# Designing an antibody Fv against a HEPN domain-containing protein

Target, a HEPN domain-containing protein from unclassified Euryarchaeota: MARRKSSLAASEEWFRKARRNLRVANANLDAGFVDVAAFYAQQAAEFALKALQIHRTGQFGRIHDLTRLSRELSAPPRILKLAALVTPAYVAARYPDAGGKITRRLAESMMEAARRIVRWVRRQMV

Starting Fv, numbered sequentially along each chain: VH: EVQLVESGGGLVQPGKSLKLSCEASGFTSSDKGAHWVRQAPGRGLESVAYINPTGNVKKYADAVKGRFTVSRDNAKNLLFLQMNILKSEDTAMYYCARHTDDGEYWGQGTMVTVSS VL: DIQMTQSPSSLPASLGDRVTINCQASQDDDDFVNWYQQKPGKAPKLLIYYDDELADGVPSRFSGSGSGRDSSFTISSLESEDIGSYYCQQDDFSLWTFGPGTKLEIK

The predicted pose of the binder on its target:
Amino acid sequence: MARRKSSLAASEEWFRKARRNLRVANANLDAGFVDVAAFYAQQAAEFALKALQIHRTGQFGRIHDLTRLSRELSAPPRILKLAALVTPAYVAARYPDAGGKITRRLAESMMEAARRIVRWVRRQMV
Amino acid sequence: EVQLVESGGGLVQPGKSLKLSCEASGFTSSDKGAHWVRQAPGRGLESVAYINPTGNVKKYADAVKGRFTVSRDNAKNLLFLQMNILKSEDTAMYYCARHTDDGEYWGQGTMVTVSS
Amino acid sequence: DIQMTQSPSSLPASLGDRVTINCQASQDDDDFVNWYQQKPGKAPKLLIYYDDELADGVPSRFSGSGSGRDSSFTISSLESEDIGSYYCQQDDFSLWTFGPGTKLEIK
């Protein structure tokens, strides 16, 4: 049975997952779960960049480092900066460290960075 | 300046064929997806066909599937819509729309009238 | 298949009015929504893309927003040049889906 999807269809599905994660992030921010919002913002950025990787190369890459992935996709400096901003949300949300607390303002910044990355990716996929 | 110019419309009888062309000029990049969109007189916009940058992915509205074929010649910046077995319901203004690095552009349309 | 609805279908308004047009997708599929203006006898023109981004050269009185299945388009202060029909469109990677349109008229 045709379980394989074309790399084009796969890239589109990953992009839609990125969009869904942004909406989940926003809902959690509105509900006051700012660390969850930041985590889903990071996941949204990762899924968008992975969608672009699949779109260009046809490969299901295993790179999860957003800065490395962004450089491999020839992202401009502004996108590299946003990727770096979002990257700590994954670690900070997972580790119960006193220095790992995510404020609402920081979560909002990470969500905006993720939104800009997702939109940049969409423009690369037209 | 970017321009898209559609051609090939006209009056035809049901069951006949037409081939539409869309010529692009002034692009800094021509490696993007393209669309055919139609509008029956007094009606709204309806997607007809899509073709990806390389031309190996094509999508069609259900109403035209099996009768219309979209294609492209990237070396000449041309898009085509081969319309076979035309029906009165196909009467519409046909637009081409294309993505570029800087945005999205539309031609002014070519009118297709299918009437006995 | 996605269907888009739009309300209102016809919108008489006065110069200077704040105008809002609503659009709803038949299902929540995580796609962006775009907005087009079409003047009589002319091709459609993209005004808003990716829910809320202004296309190049579009005045800031135009704006968009979207959440879930719902999207809206606003003109903050209507000008005479804004008369025409407005279409929402689901931004699919391939075949687009347009709403039925809203005719904006000066009353």

All structures and effects here come from a structure prediction model, and real binding may differ.

## Light D30W/F32V/D91Q/F93W

In the starting design, the first parent, light Asp30 and Asp91 form salt bridges with target Arg23 and Arg122, respectively. Light Phe32 and Phe93 both pack against target Phe15 and Arg122, among others. It would seem that these changes leave predicted affinity far lower, so the parent stays. The mutant has no reliable pose. Losing two acids and an aromatic ring against so many arginines may be too much, but no one change can be blamed.

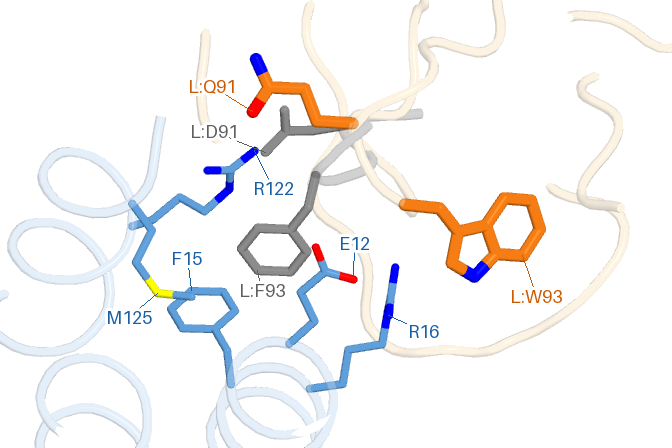
Light F93W and D91Q overlaid on the parent's pose near target Glu12, Phe15 and Arg122, with old side chains gray, new ones orange and target residues blue. Each close-up shows one of several predicted models, with close polar atoms joined by dashes; some don't hold up in repeat predictions, and the text doesn't count them.

## Light F32W

Light Phe32, in CDR-L1, rests against target Phe15, Arg19 and Arg122. The binder bearing F32W outperforms the parent in the prediction and replaces it. Tryptophan keeps those contacts and adds target Val118 and Arg119, while target Arg19 trades its salt bridge with light Asp51 for one with light Asp31. The larger ring probably covers the helical surface better, and it suits arginines, which can stack on aromatic faces.

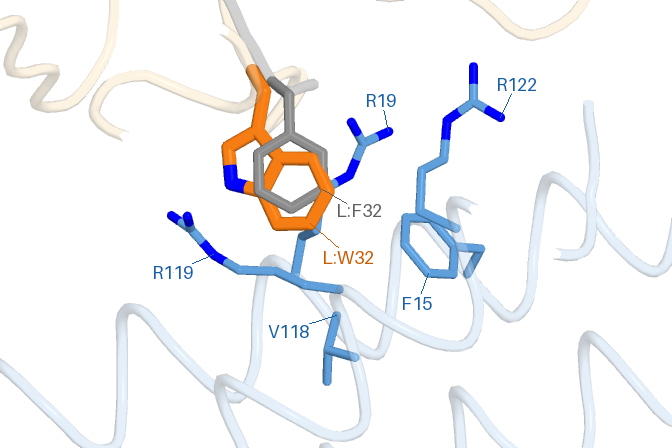
Light F32W among target Phe15, Arg19, Val118, Arg119 and Arg122.

## Light D30Y/Y49R

Light Asp30 pairs with target Arg23, packs against Arg20 and hydrogen-bonds to Arg19 through the backbone. Light Tyr49, in the framework, hydrogen-bonds to target Arg123. Predicted engagement of the target intensifies, and both changes carry forward. Light Tyr30 gives up the salt bridge but keeps the other contacts and adds a hydrogen bond to target Arg20. Light Arg49 puts a positive charge beside target Arg123. Tyrosine looks the likelier benefit, though neither change is tested alone.

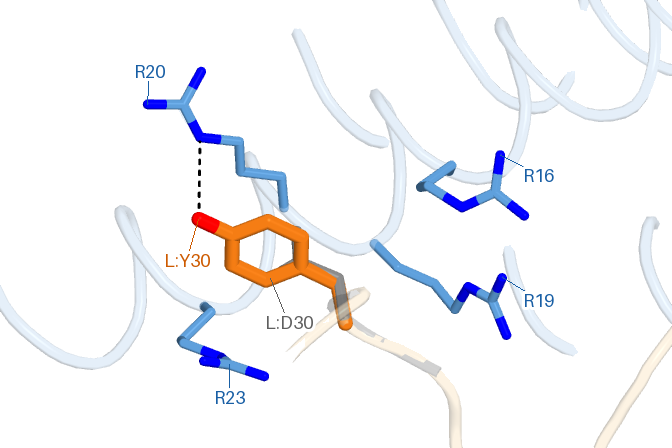
Light D30Y beside target Arg19, Arg20 and Arg23.

## Heavy D102N and light D31N/D91E/F93I

Heavy Asp102 grazes target Arg123, while light Asp31 and Asp91 pair with target Arg19 and Arg122, respectively. Light Phe93 packs against target Glu12, Phe15, Arg122 and Met125. In this model, the changes appear to leave the binder better at binding, and this mutant becomes the parent. Light Glu91 bridges both arginines, and light Ile93 exchanges target Phe15 for Val126. The two asparagines make little or no contact. Glutamate's extra reach is a plausible benefit, but the four changes share the credit.

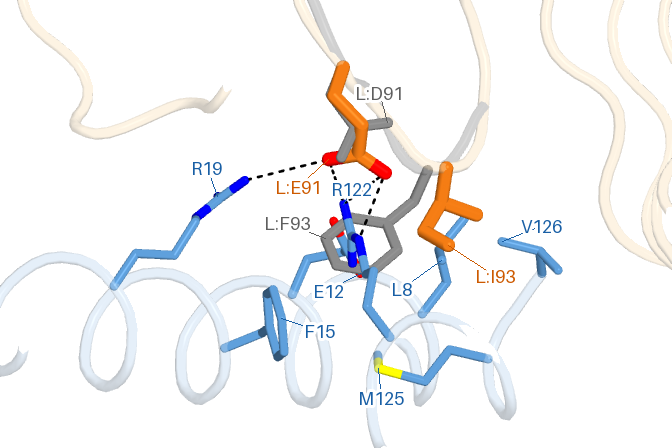
Light F93I and D91E with target Glu12, Arg19, Arg122, Met125 and Val126.

## Heavy K32V/D101E and light D52R/I93Q

Heavy Lys32 rests on target Val126, heavy Asp101 brushes target Arg123, and light Asp52 pairs with target Arg119. Light Ile93 contacts target Glu12, Arg122, Met125 and Val126. Should the binder carry these changes, its affinity is expected to fall steeply, so the parent stands. No dependable pose emerges. Reversing the charge opposite target Arg119 is one suspect, and making light position 93 polar is another.

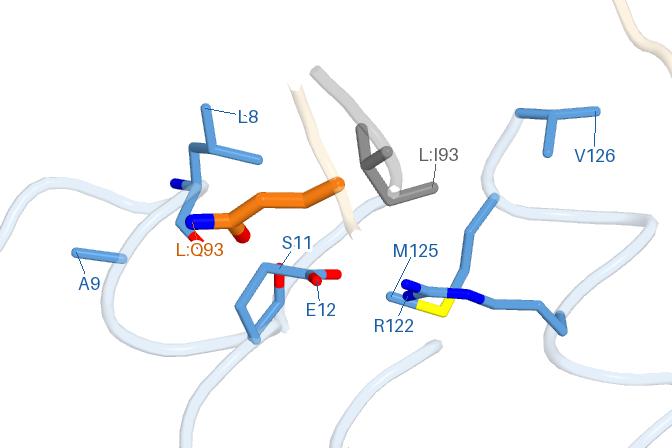
Light I93Q overlaid on the parent's pose near target Glu12, Arg122, Met125 and Val126.

## Light D92Y

Light Asp92, in CDR-L3, sits near the like charge of target Glu12. It would seem that D92Y leaves predicted affinity lower, and it is dropped. The like-charge pairing disappears, light Tyr92 makes a backbone hydrogen bond to target Arg122, and light Asn31 bonds to target Arg19. These contacts do not explain the loss.

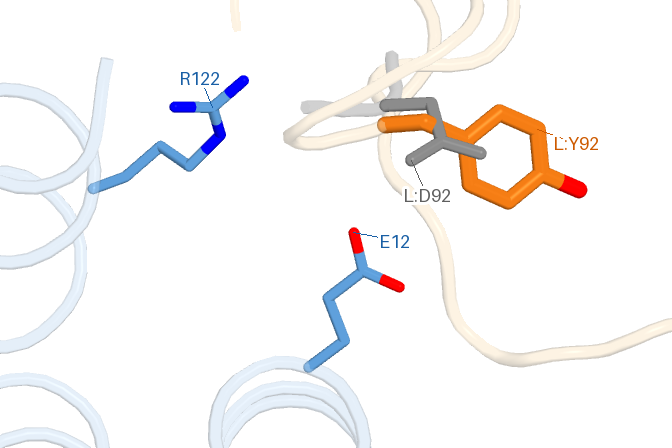
Light D92Y near target Glu12 and Arg122.

## Light I93W

Light Ile93 lies against target Glu12, Arg122, Met125 and Val126. The binder bearing I93W is predicted to underperform the parent and is set aside. Tryptophan reaches target Leu8 and Phe15 and hydrogen-bonds to Glu12, but leaves Val126. Compact isoleucine may simply fit the end of this helix better, even though it touches less.

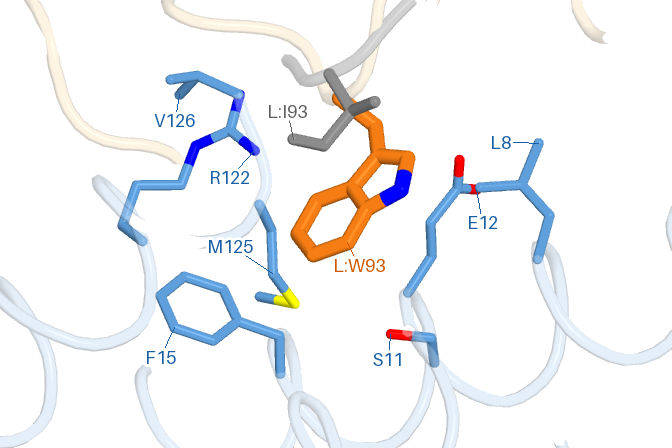
Light I93W among target Leu8, Glu12, Phe15, Met125 and Val126.

## Light D28S/Y30K/R49K/I93L

Light Asp28 pairs with target Arg23, and light Tyr30 covers target Arg19, Arg20 and Arg23. Light Arg49 neighbors target Arg123, and light Ile93 packs by target Met125 and Val126. Modelled engagement wanes sharply, so the parent is kept. Light Lys49 and Leu93 resemble their predecessors in contacts, but light Ser28 loses its hold and Lys30 only skims target Arg23. The damage probably lies in this more positive CDR-L1, despite new salt bridges from light Asp29.

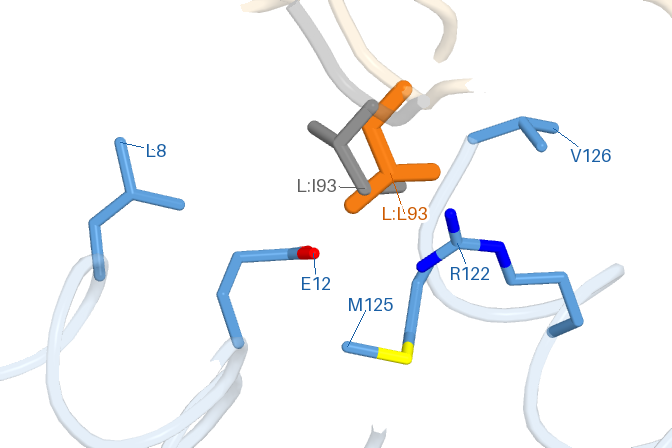
Light I93L beside target Glu12, Arg122, Met125 and Val126.

## Heavy V57I and light D92S

Heavy Val57 just reaches target Leu8, and light Asp92 lies near target Glu12. In this model, the pair appears to leave the binder no better or worse at binding, and the parent stays. Heavy Ile57 packs against target Leu8, and light Ser92 grazes target Arg122. Either both changes matter little or they cancel.

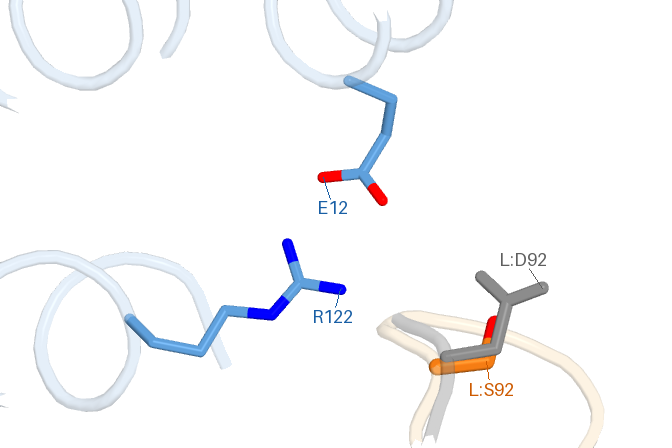
Light D92S near target Glu12 and Arg122.

## Light N31Q

Light Asn31 has only a glancing contact with target Arg19. Should the binder carry N31Q, its predicted affinity holds about steady, so the change is not adopted. Glutamine touches the same arginine just as lightly, suggesting that a longer amide has little to gain here.

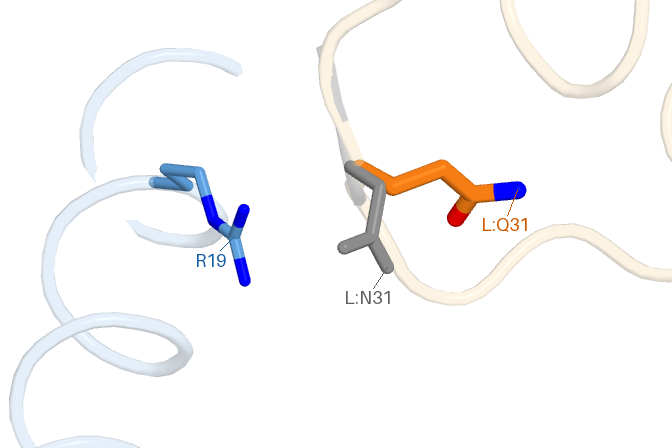
Light N31Q next to target Arg19.

## Heavy K32D/D101K and light R49Q/I93W

Heavy Lys32 and light Ile93 both contact target Val126, while heavy Asp101 and light Arg49 lie by target Arg123. It would seem that these changes leave modelled affinity lower, and none is retained. Light Gln49 removes a like charge near target Arg123, but heavy Lys101 introduces one. Target Val126 loses packing from heavy positions 32 and 99 and light position 93. Since I93W is also unfavorable alone, it probably contributes.

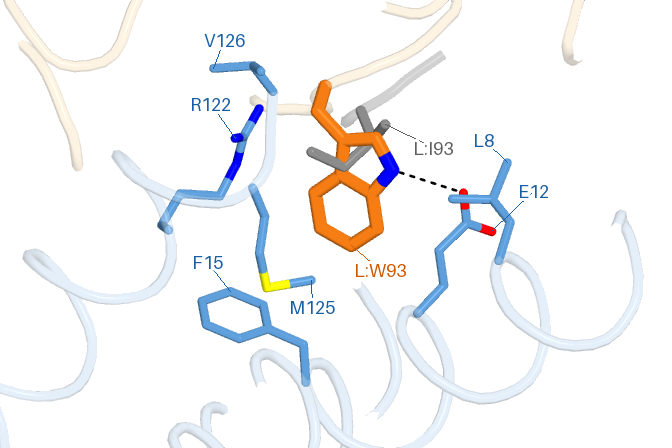
Light I93W with target Leu8, Glu12, Phe15, Met125 and Val126.

## Light N31Y/I93N

Light Asn31 brushes target Arg19, and light Ile93 packs against target Glu12, Arg122, Met125 and Val126. The binder bearing N31Y/I93N is computed to underperform the parent, which remains. Light Tyr31 settles against target Arg19, but light Tyr30 loses its backbone bond there and light Asn93 makes no lasting contact. The lost nonpolar packing at light position 93 is a likely cost.

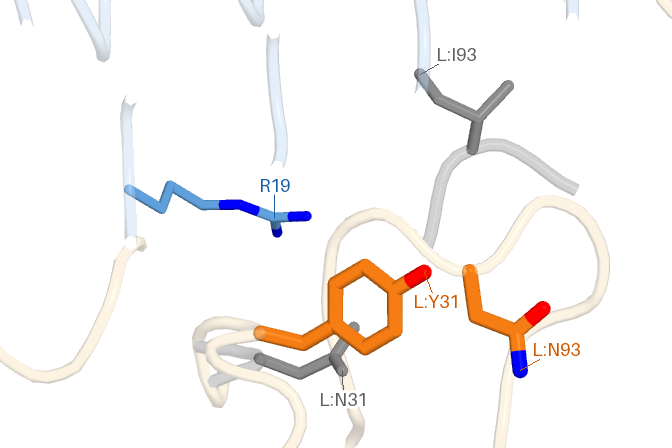
Light I93N and N31Y, with the parent overlaid on the new pose and target Arg19 drawn.

## Light D92G

Light Asp92 is close to the acidic target Glu12. Predicted engagement by the D92G mutant wanes, and the aspartate stays. Glycine only skims target Arg122, and neighboring light Ile93 slips off target Met125 and Val126. A more flexible loop may position that isoleucine less well.

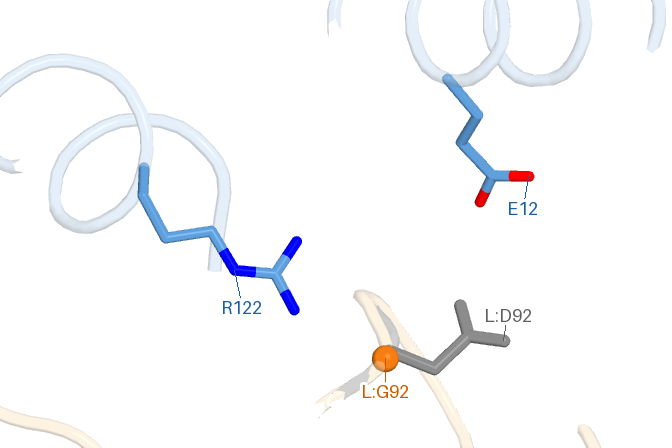
Light D92G near target Glu12 and Arg122.

## Heavy G33R and light D28N/Y50H/I93L

Heavy Gly33 grazes target Val126, on which light Ile93 packs. Light Asp28 pairs with target Arg23, and light Tyr50 lies against target Arg119, Arg122 and Arg123. In this model, the changes appear to leave the binder much worse at binding, and they are discarded. The pose is too uncertain to read. Added positive charge, a lost acid and a smaller ring could each contribute.

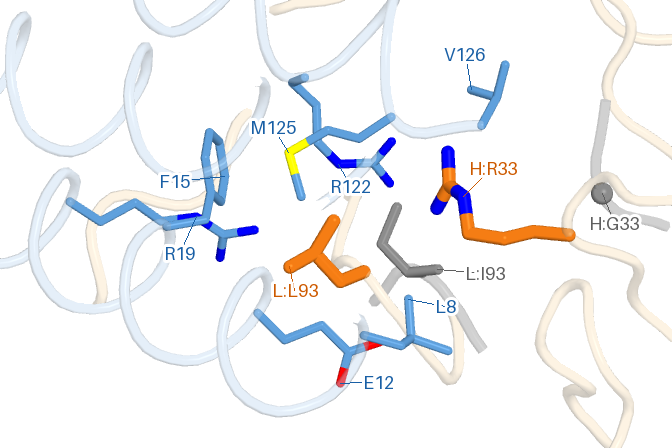
Light I93L and heavy G33R near target Glu12, Arg122, Met125 and Val126.

## Light E53S/E91T

Light Glu53 forms salt bridges with target Arg119 and Arg123, and light Glu91 with target Arg19 and Arg122. Should the binder carry E53S/E91T, its affinity is predicted to drop heavily, so both glutamates stay. The model finds no convincing pose. Short, neutral side chains presumably cannot replace these charge pairs, though the two losses cannot be separated.

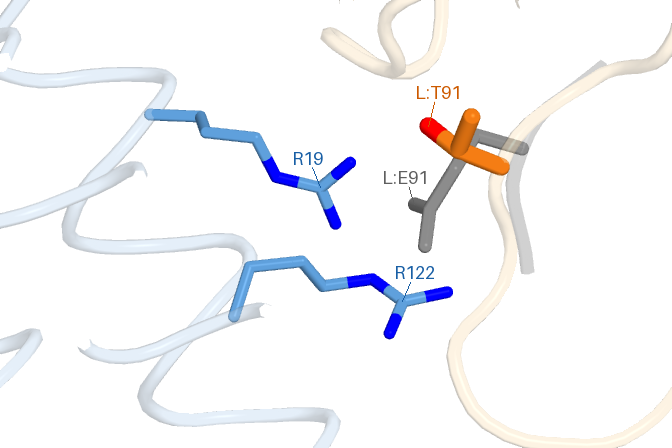
Light E91T with target Arg19 and Arg122.

## Light W32S/D92F

Light Trp32 spans target Phe15, Arg19, Val118, Arg119 and Arg122, and light Asp92 neighbors target Glu12. It would seem that this pair leaves expected affinity far lower, and the parent is retained. The mutant cannot be placed reliably. Removing the broad ring probably empties a central contact, although phenylalanine at light position 92 may also hurt, as tyrosine does.

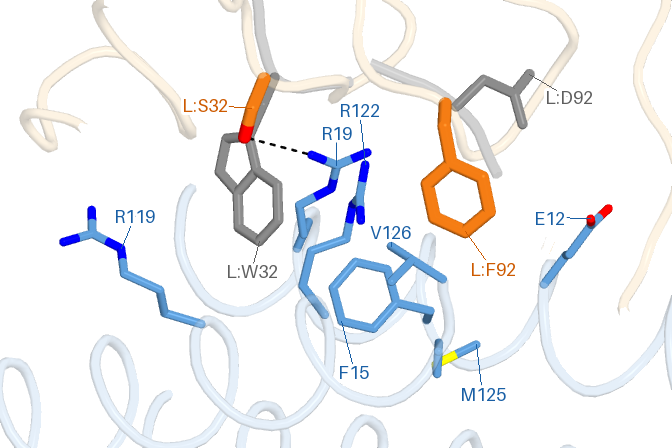
Light W32S and D92F near target Glu12, Phe15, Arg19, Arg119 and Arg122.

## What the predictions favor

The best design carries heavy D102N and light D30Y/D31N/F32W/Y49R/D91E/F93I. It has a confidently modelled interface and is predicted to bind far better than the start.

Final Fv: VH: EVQLVESGGGLVQPGKSLKLSCEASGFTSSDKGAHWVRQAPGRGLESVAYINPTGNVKKYADAVKGRFTVSRDNAKNLLFLQMNILKSEDTAMYYCARHTDNGEYWGQGTMVTVSS VL: DIQMTQSPSSLPASLGDRVTINCQASQDDYNWVNWYQQKPGKAPKLLIRYDDELADGVPSRFSGSGSGRDSSFTISSLESEDIGSYYCQQEDISLWTFGPGTKLEIK

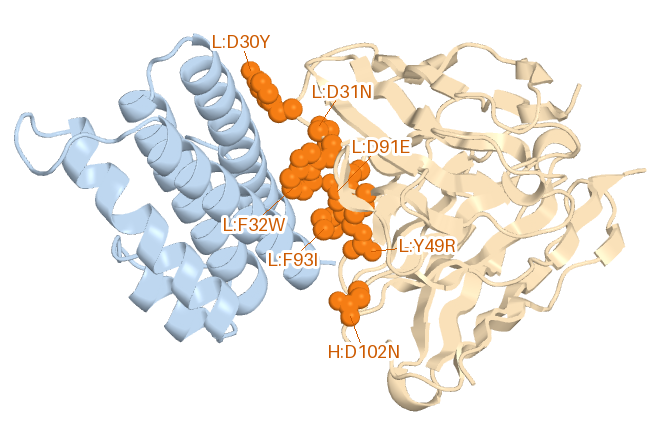
The final complex, with the target pale blue, the binder pale orange and side chains that differ from the start as orange spheres.

The target presents arginine-rich helices, and the light chain carries most of the interface. The predictions favor acids at light positions 28, 52, 53 and 91, facing target Arg23, Arg119, Arg123, Arg19 and Arg122. Between them they favor aromatic rings: tryptophan at light position 32, which has the clearest individual support, and tyrosines at light positions 30 and 50. Compact, nonpolar isoleucine suits light position 93 beside target Met125 and Val126, with heavy Lys32 and His99 also covering that valine. Light position 31 accepts either amide.

The predictions argue against stripping those acids, replacing them with positive residues or shrinking the rings, though this evidence comes from combined changes. They also disfavor tryptophan or polar residues at light position 93, and tyrosine or glycine at light position 92. Extra contacts, or relief of an apparent charge conflict, do not by themselves improve predicted binding.